# Substitutions in a minibinder against anaerobic ribonucleoside-triphosphate reductase-activating protein

The target was anaerobic ribonucleoside-triphosphate reductase-activating protein, or possibly one domain of it.

Target sequence: MKVKIASIQKNRYEDGPGIRLTVFFQGCNVKCKGCHNSEIQDIRTGREYEVKKLCDEIMSYNLPVKKITISGGEPLMQKEALEEFINEMHEKDFEIALYTSYDFKDVSRNILKKLKYLKVGKYMHELRIQGKFFGSSNQKFYSLKNGEIVNEN

The site consisted mostly of loops, including target residues Y13, P17, G18, I19 and P64, with N11 and K67 contributed by strands.

Starting binder, 68 residues: YMTVDDAMRMFARKWADYVRKNGPSKEGMANTFARVLLQLQARGKSAAFIERVDARFDRDMDEARRRQ

The predicted pose of the binder on its target:
Amino acid sequence: MKVKIASIQKNRYEDGPGIRLTVFFQGCNVKCKGCHNSEIQDIRTGREYEVKKLCDEIMSYNLPVKKITISGGEPLMQKEALEEFINEMHEKDFEIALYTSYDFKDVSRNILKKLKYLKVGKYMHELRIQGKFFGSSNQKFYSLKNGEIVNEN
Amino acid sequence: YMTVDDAMRMFARKWADYVRKNGPSKEGMANTFARVLLQLQARGKSAAFIERVDARFDRDMDEARRRQ
């Protein structure tokens, strides 16, 4: 299955607990006041990968820890590709975080069961904060186990 | 008998060397720390120990972000 990716960045420490690989999905249907990633908002401009080949490329990075954050525009706009990608990376023993502008209830059980962390809510520049994995104070960051919230940060 | 503090001191030395040669940057710091984690793996340290070192780095960076 094909997926459109805006960027892949190694050794991120701002995008969830620990040192992580961050994969920025292309495309966003959510209007964000103060959003600085306008080229990410148009799904038509992303770099296209076959999901399995993308996963193979990530394995070749020789990451020091198997931790990945899925962010970008809106990953749930490519829901089928996102599910395949999460399934593949979970099978490879990655700890997975998902950042979405949607709410917790909008994330499928199949996805939730494979996540360690979930950040939900729109980024709102006027509510911008520092010091945590949030972009703005209206967002929520959850720790999950087996699809259930075990901590809210 | 390496402790988490020993690993963080190793990072601090390598980071200081990086800064002398290249100047400070967020990417340079993260890359330097990632190389420390790879060295711990190569020395046969357990995944649990490496995770504790990674968590310590995460906590230190979070504290630094909160300072003005």

The binder engaged this site through helices 2 and 3. Each variant was made from the best design so far, the incumbent, and compared with it. All structures and binding changes were computed, not measured in the laboratory.

## 1. Q41->R

With Q41->R in helix 2, the binder was predicted to outbind the starting design. Glutamine had only grazed target P64, whereas arginine hydrogen-bonded to target N62 and the backbone of L63 and P64. Its longer reach and multiple donors probably suited the loop's carbonyls. This variant became the incumbent.

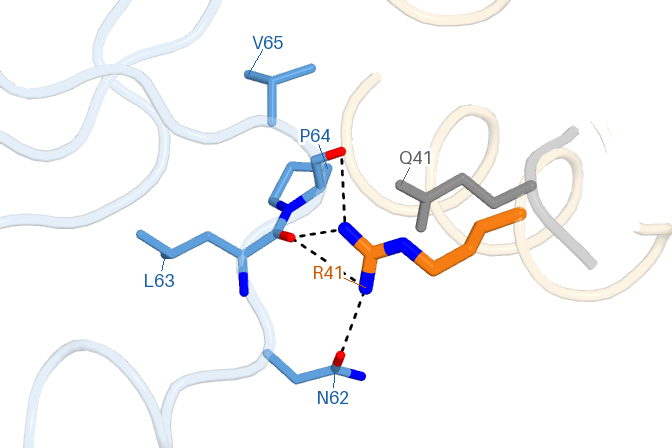
Q41->R beside target N62, L63, P64 and V65, with the old side chain gray, the new one orange and target residues blue. Each close-up shows one of several predicted models, with close polar atoms joined by dashes; only those that persist from model to model count as bonds in the text.

## 2. A34->Q

Our model estimated that A34->Q in helix 2 greatly diminished binding. Alanine had lightly touched target N11 and P64, and the variant could not be placed reliably on the target. There may have been too little room for glutamine.

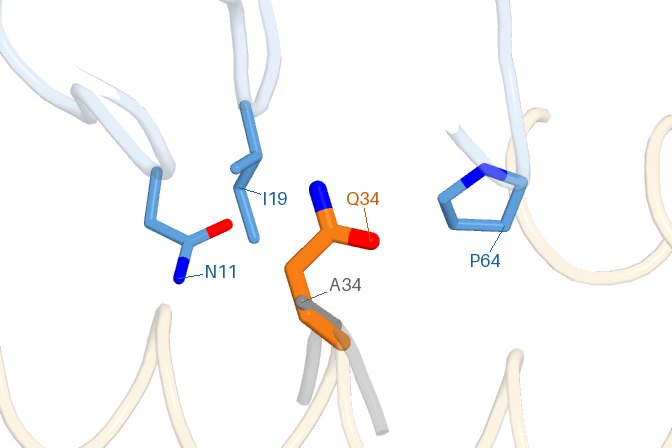
A34->Q beside target N11, I19 and P64.

## 3. D54->Y

D54->Y in helix 3 rendered predicted binding far weaker. Aspartate had rested against target G18 and V65, hydrogen-bonded to the I19 backbone and formed a salt bridge with K67. Tyrosine gave no dependable complex, plausibly because a bulky, neutral ring could not reproduce this compact polar network.

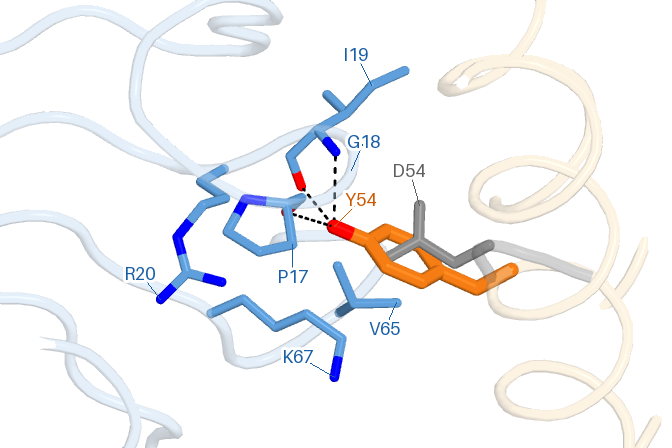
D54->Y beside target G18, I19, V65 and K67.

## 4. F33->V

With F33->V in helix 2, the binder was predicted to underperform the incumbent. Valine still met target I19, as phenylalanine had, but binder M29, F57 and D58 lost their respective contacts with target Y13, I19 and P17. The ring probably supported the surrounding packing.

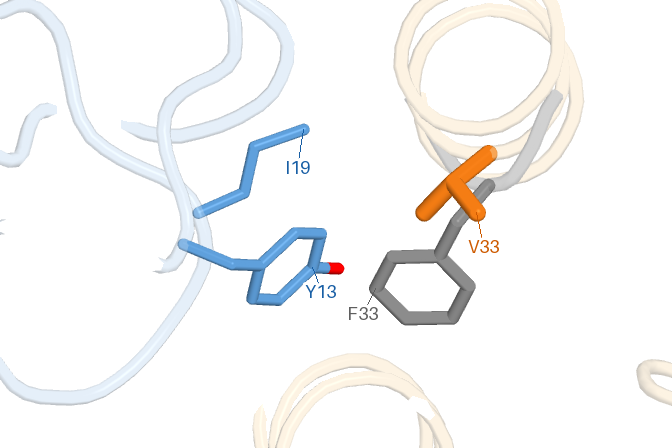
F33->V beside target Y13 and I19.

## 5. R41->V

Our model estimated that R41->V diminished binding. The hydrogen bonds to target N62, L63 and P64 disappeared, leaving a faint contact with P64. Valine's short side chain has no donors, which likely accounted for the decline.

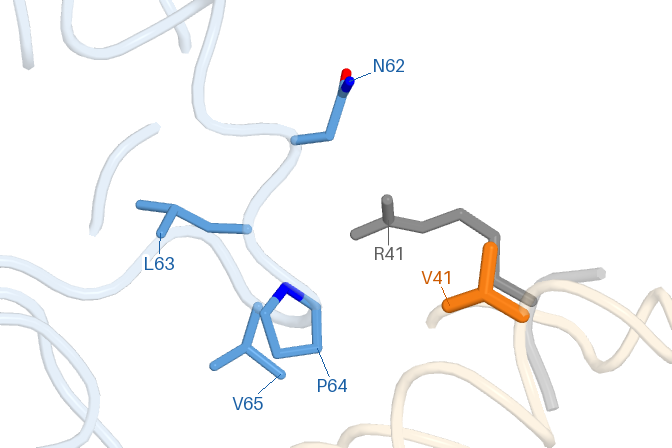
R41->V beside target N62, L63, P64 and V65.

## 6. Y1->G

Y1->G, in the N-terminal loop, rendered the binder more potent in the prediction. Neither residue contacted the target consistently. Binder R65 in helix 3 gained packing against target F133, but the contacts did not explain how this followed from the substitution. The variant became the incumbent, carrying G1 and R41.

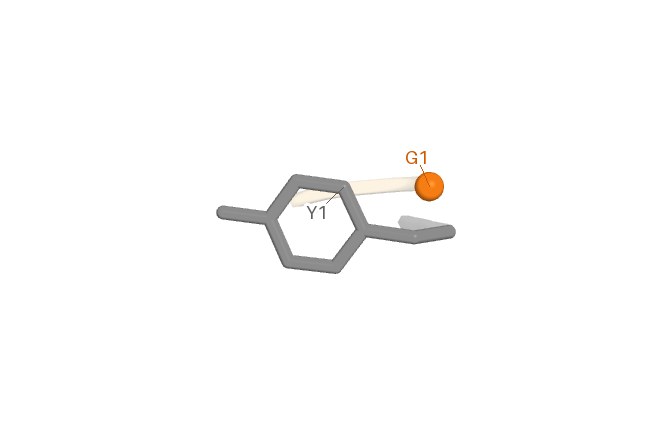
Y1->G, with no target residue near enough to be drawn.

## 7. A34->Y

With A34->Y in place, the binder was predicted to fall far short of the incumbent. Alanine had fitted against target N11, while tyrosine yielded no credible bound arrangement. As with glutamine, crowding was a likely cause.

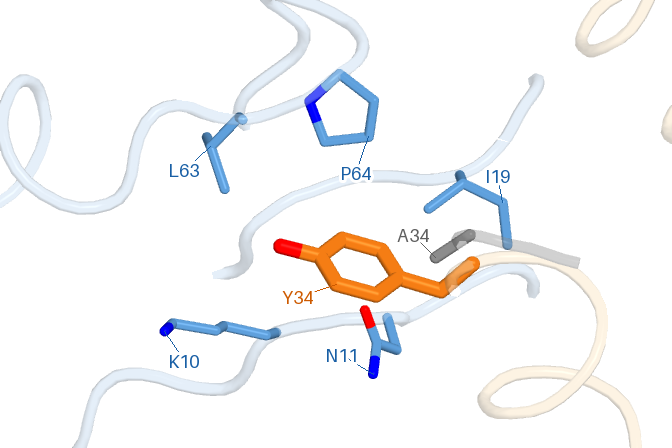
A34->Y beside target K10, N11, I19, L63 and P64.

## 8. A34->L

Our model estimated that A34->L sharply diminished binding. Replacing the methyl group next to target N11 again left the binder's placement uncertain. Polar, aromatic and aliphatic replacements had fared alike, pointing to size as the constraint.

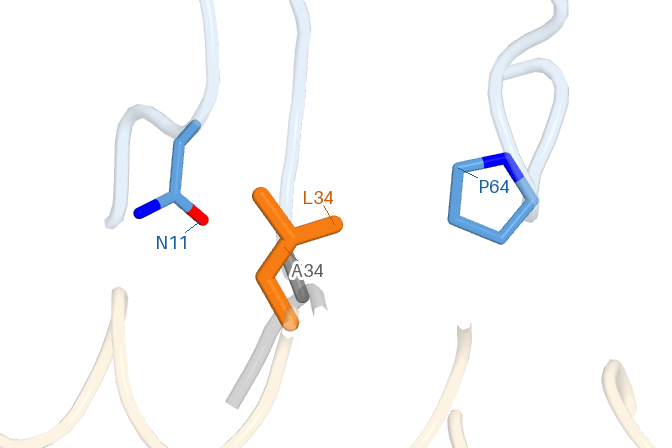
A34->L beside target N11 and P64.

## 9. D58->I

D58->I in helix 3 rendered modelled binding much weaker. Aspartate had lain against target P17 and G18 and hydrogen-bonded to the G18 backbone. Isoleucine touched target Y13 and G18 without that bond, while binder K26 and M29 lost target Y13 and binder R65 lost target F133. Its branched bulk may have disturbed the fit against these loops.

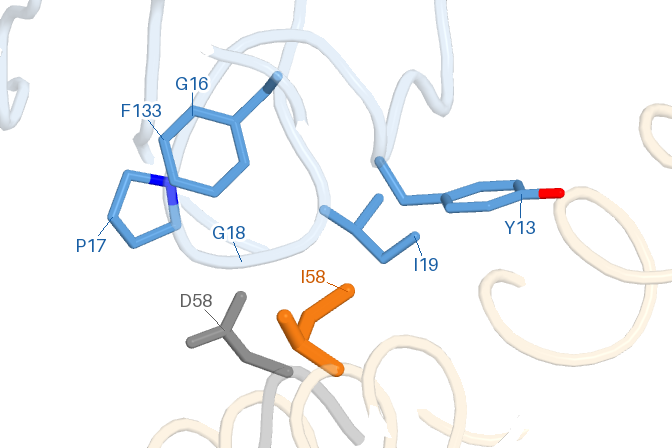
D58->I beside target Y13, P17, G18 and F133.

## 10. K26->S

With K26->S in helix 2, the binder was expected to underperform the incumbent. Serine kept lysine's contact with target Y13 and added a hydrogen bond to it, but binder R65 no longer met target F133. The new bond brought no net benefit, and the local contacts alone did not explain the decline.

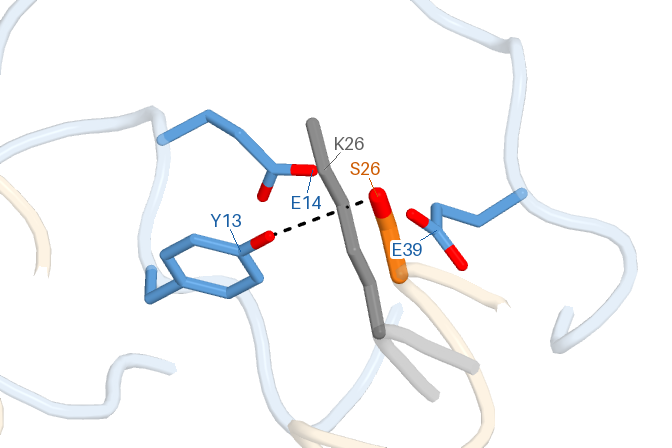
K26->S beside target Y13, E14 and E39.

## 11. F57->V

Our model estimated that F57->V in helix 3 greatly reduced binding. Phenylalanine had spanned target Y13 and I19, whereas valine reached only Y13. Binder F33 switched from target I19 to Y13, and binder K26 and M29 lost their hold on that tyrosine. The hydrophobic cluster seemed to rearrange around the missing ring.

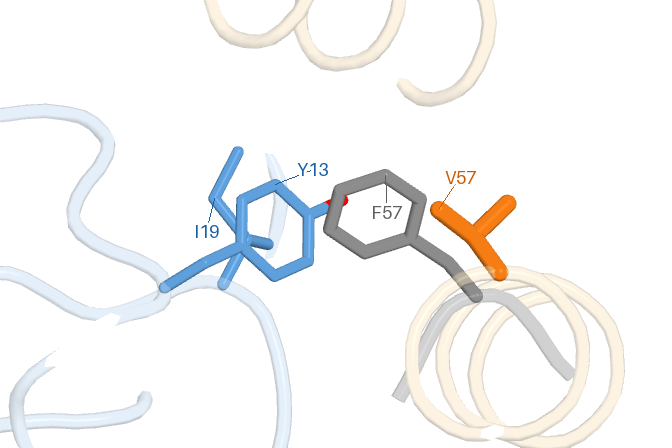
F57->V beside target Y13 and I19.

## 12. F33->R

F33->R rendered the binder far less potent in the model. Phenylalanine had covered target I19, and no trustworthy complex emerged with arginine. Burying a charge in this hydrophobic patch would probably be costly.

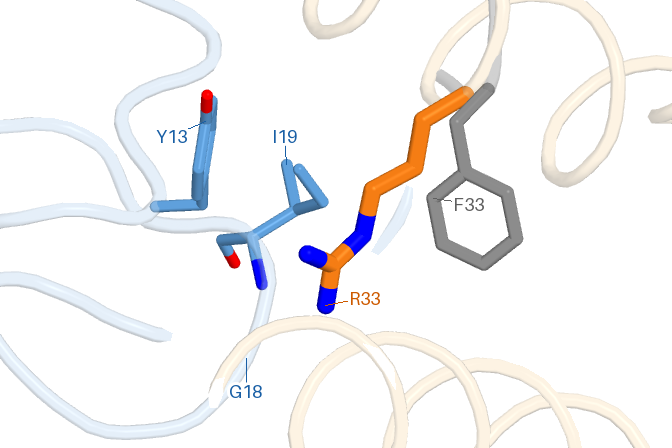
F33->R laid onto the incumbent's pose, beside target Y13, G18 and I19.

## 13. L37->F

With L37->F in helix 2, predicted binding fell far below the incumbent's. Leucine had sat against target P64, but the variant had no well-defined binding mode. Both side chains are hydrophobic, so the larger, rigid ring was probably a poor match in shape.

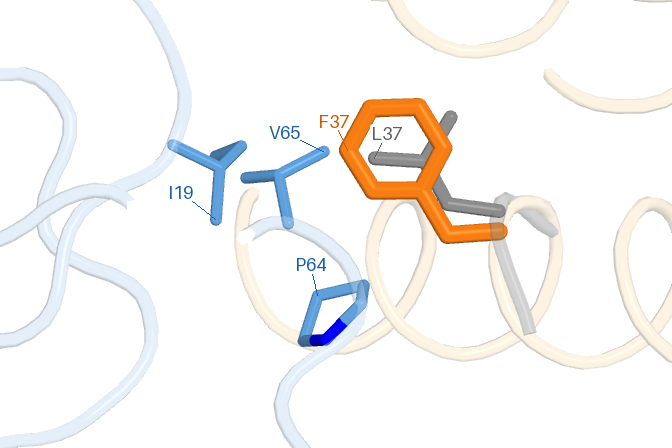
L37->F laid onto the incumbent's pose, beside target I19, P64 and V65.

## 14. D58->A

Our model estimated that D58->A greatly boosted binding. Alanine kept the contact with target P17 while giving up both the packing and the hydrogen bond at G18. That bond may not have repaid the cost of stripping water from aspartate's charge. Isoleucine had also removed the charge, so alanine's small size probably mattered too. This variant became the incumbent, carrying G1, R41 and A58.

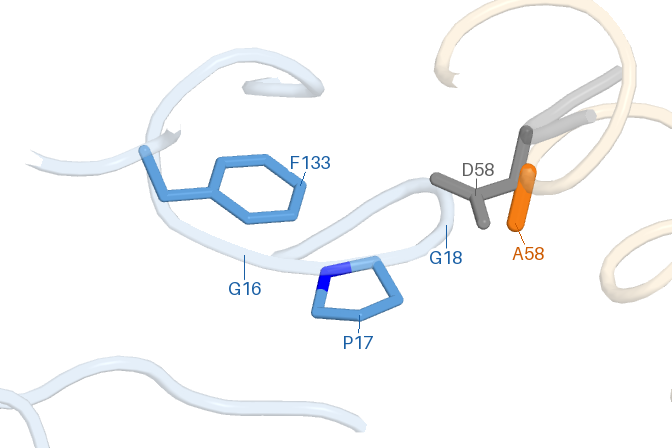
D58->A beside target G16, P17, G18 and F133.

## 15. E51->N

E51->N in helix 3 left predicted binding about the same. Glutamate had formed a salt bridge with target K67 but also lay near the like charge of target E95. Asparagine only brushed target V65 and K67, so the lost attraction and relieved repulsion may have cancelled. The incumbent kept E51.

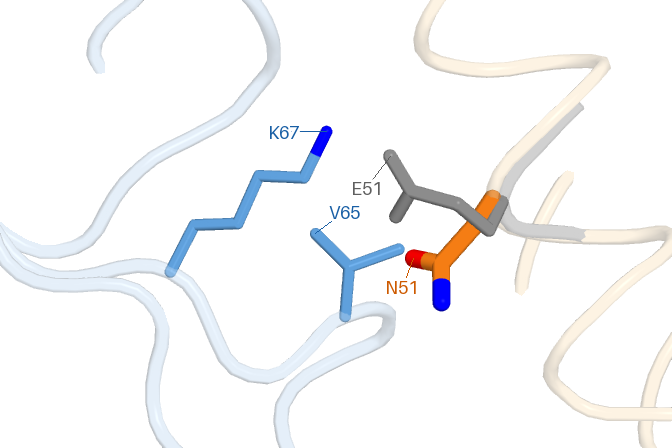
E51->N beside target V65 and K67.

## 16. A30->W

With A30->W in helix 2, the binder was predicted to trail the incumbent by a wide margin. Tryptophan extended alanine's contacts with target N11 and Y13 to R12 and E14, and binder D54 gained a hydrogen bond to target Y13 and packing against I19. However, binder K26 and M29 lost target Y13, and binder F33 shifted from target I19 to Y13. The added bulk apparently displaced more favorable packing.

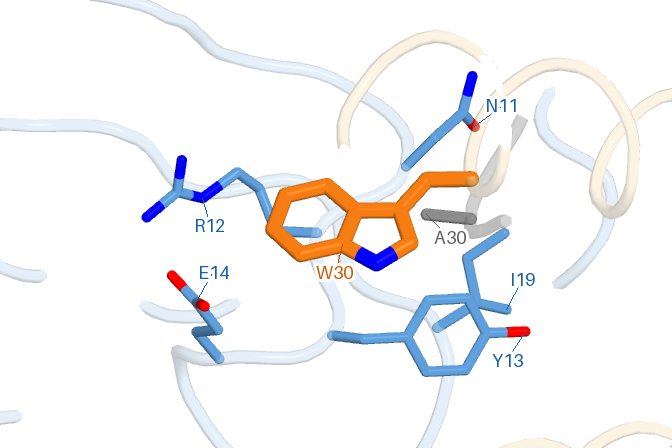
A30->W beside target N11, R12, Y13, E14 and I19.

## 17. D54->N

Our model estimated that D54->N diminished binding. Asparagine preserved the contacts with target G18 and V65 and the hydrogen bond to the I19 backbone, and added packing against I19, but lost the salt bridge to K67. Because the two side chains are similar in shape, this suggested that the charge itself contributed.

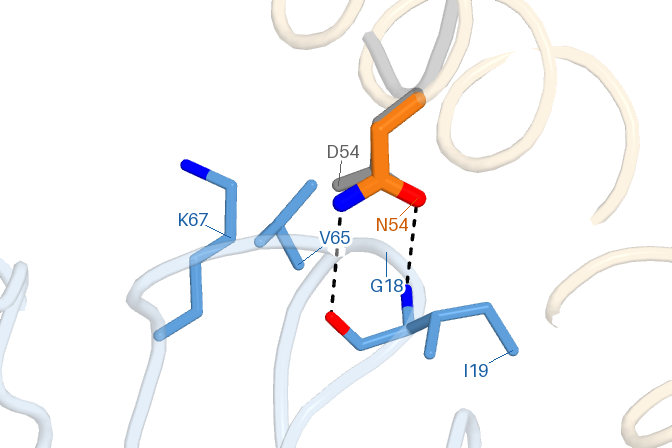
D54->N beside target G18, I19, V65 and K67.

## 18. R41->D

R41->D rendered computed binding far weaker. Arginine had hydrogen-bonded to target N62, L63 and P64, whereas the variant could not be positioned with confidence. Aspartate lacks those donors and may also have repelled the backbone carbonyls, consistent with a larger penalty than valine's.

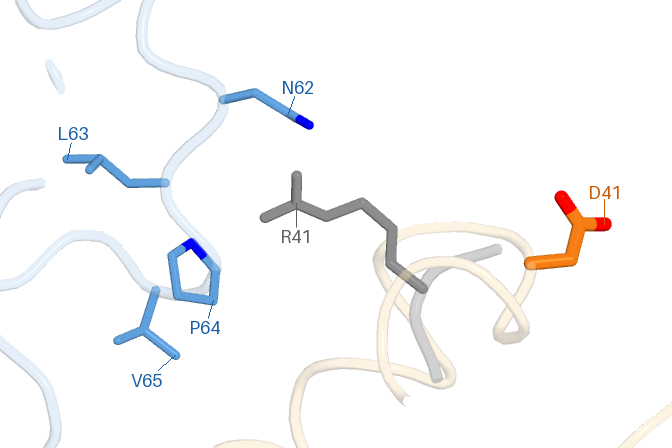
R41->D laid onto the incumbent's pose, beside target N62, L63, P64 and V65.

## 19. F57->L

With F57->L in place, the binder was predicted to fare much worse than the incumbent. Leucine retained target Y13 but lost I19, and binder K26 lost its contact with target Y13. Like valine, leucine seemed unable to bridge the surface covered by the ring.

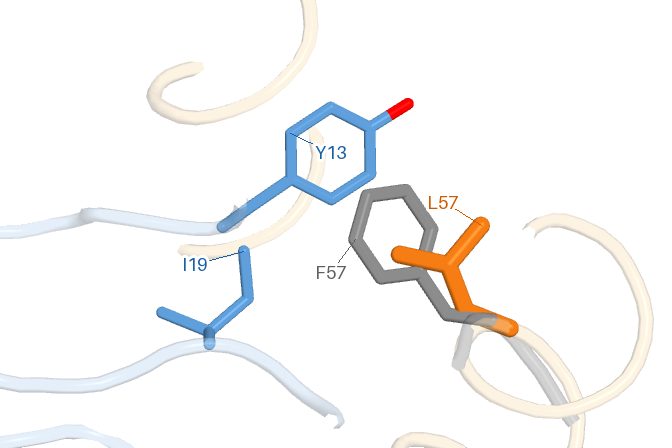
F57->L beside target Y13 and I19.

## Final design and target preferences

The best design was variant 14, which combined Y1->G, Q41->R and D58->A and was predicted to bind far better than the start, with a confidently modelled interface.

Final sequence: GMTVDDAMRMFARKWADYVRKNGPSKEGMANTFARVLLQLRARGKSAAFIERVDARFARDMDEARRRQ

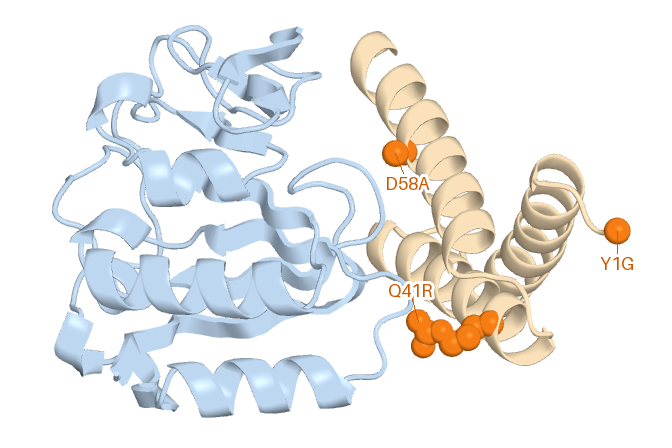
The final complex, with the target pale blue, the binder pale orange and side chains that differ from the start as orange spheres.

The predictions favored a hydrophobic center, with binder F33 and F57 against target I19 and binder K26, M29, F57 and M61 around target Y13. Phenylalanine outperformed every replacement tried at 33 and 57, while leucine at 37 suited target P64 better than a ring did. The preferred polar anchors were arginine at 41, bonding to the target's N62 to P64 loop, and aspartate at 54, engaging target K67 and the I19 backbone. Alanine was favored at binder positions 30, 34 and 58, where space appeared limited. Position 51 tolerated losing its charge, and glycine was preferred to tyrosine at position 1 for unclear reasons.

The predictions disfavored bulk at the alanine positions, smaller side chains at 26, 33 or 57, positive charge at 33, negative charge at 41 or 58, and loss of the charge at 54. Extra contacts brought no predicted gain when the existing packing around target Y13 and I19 was disrupted.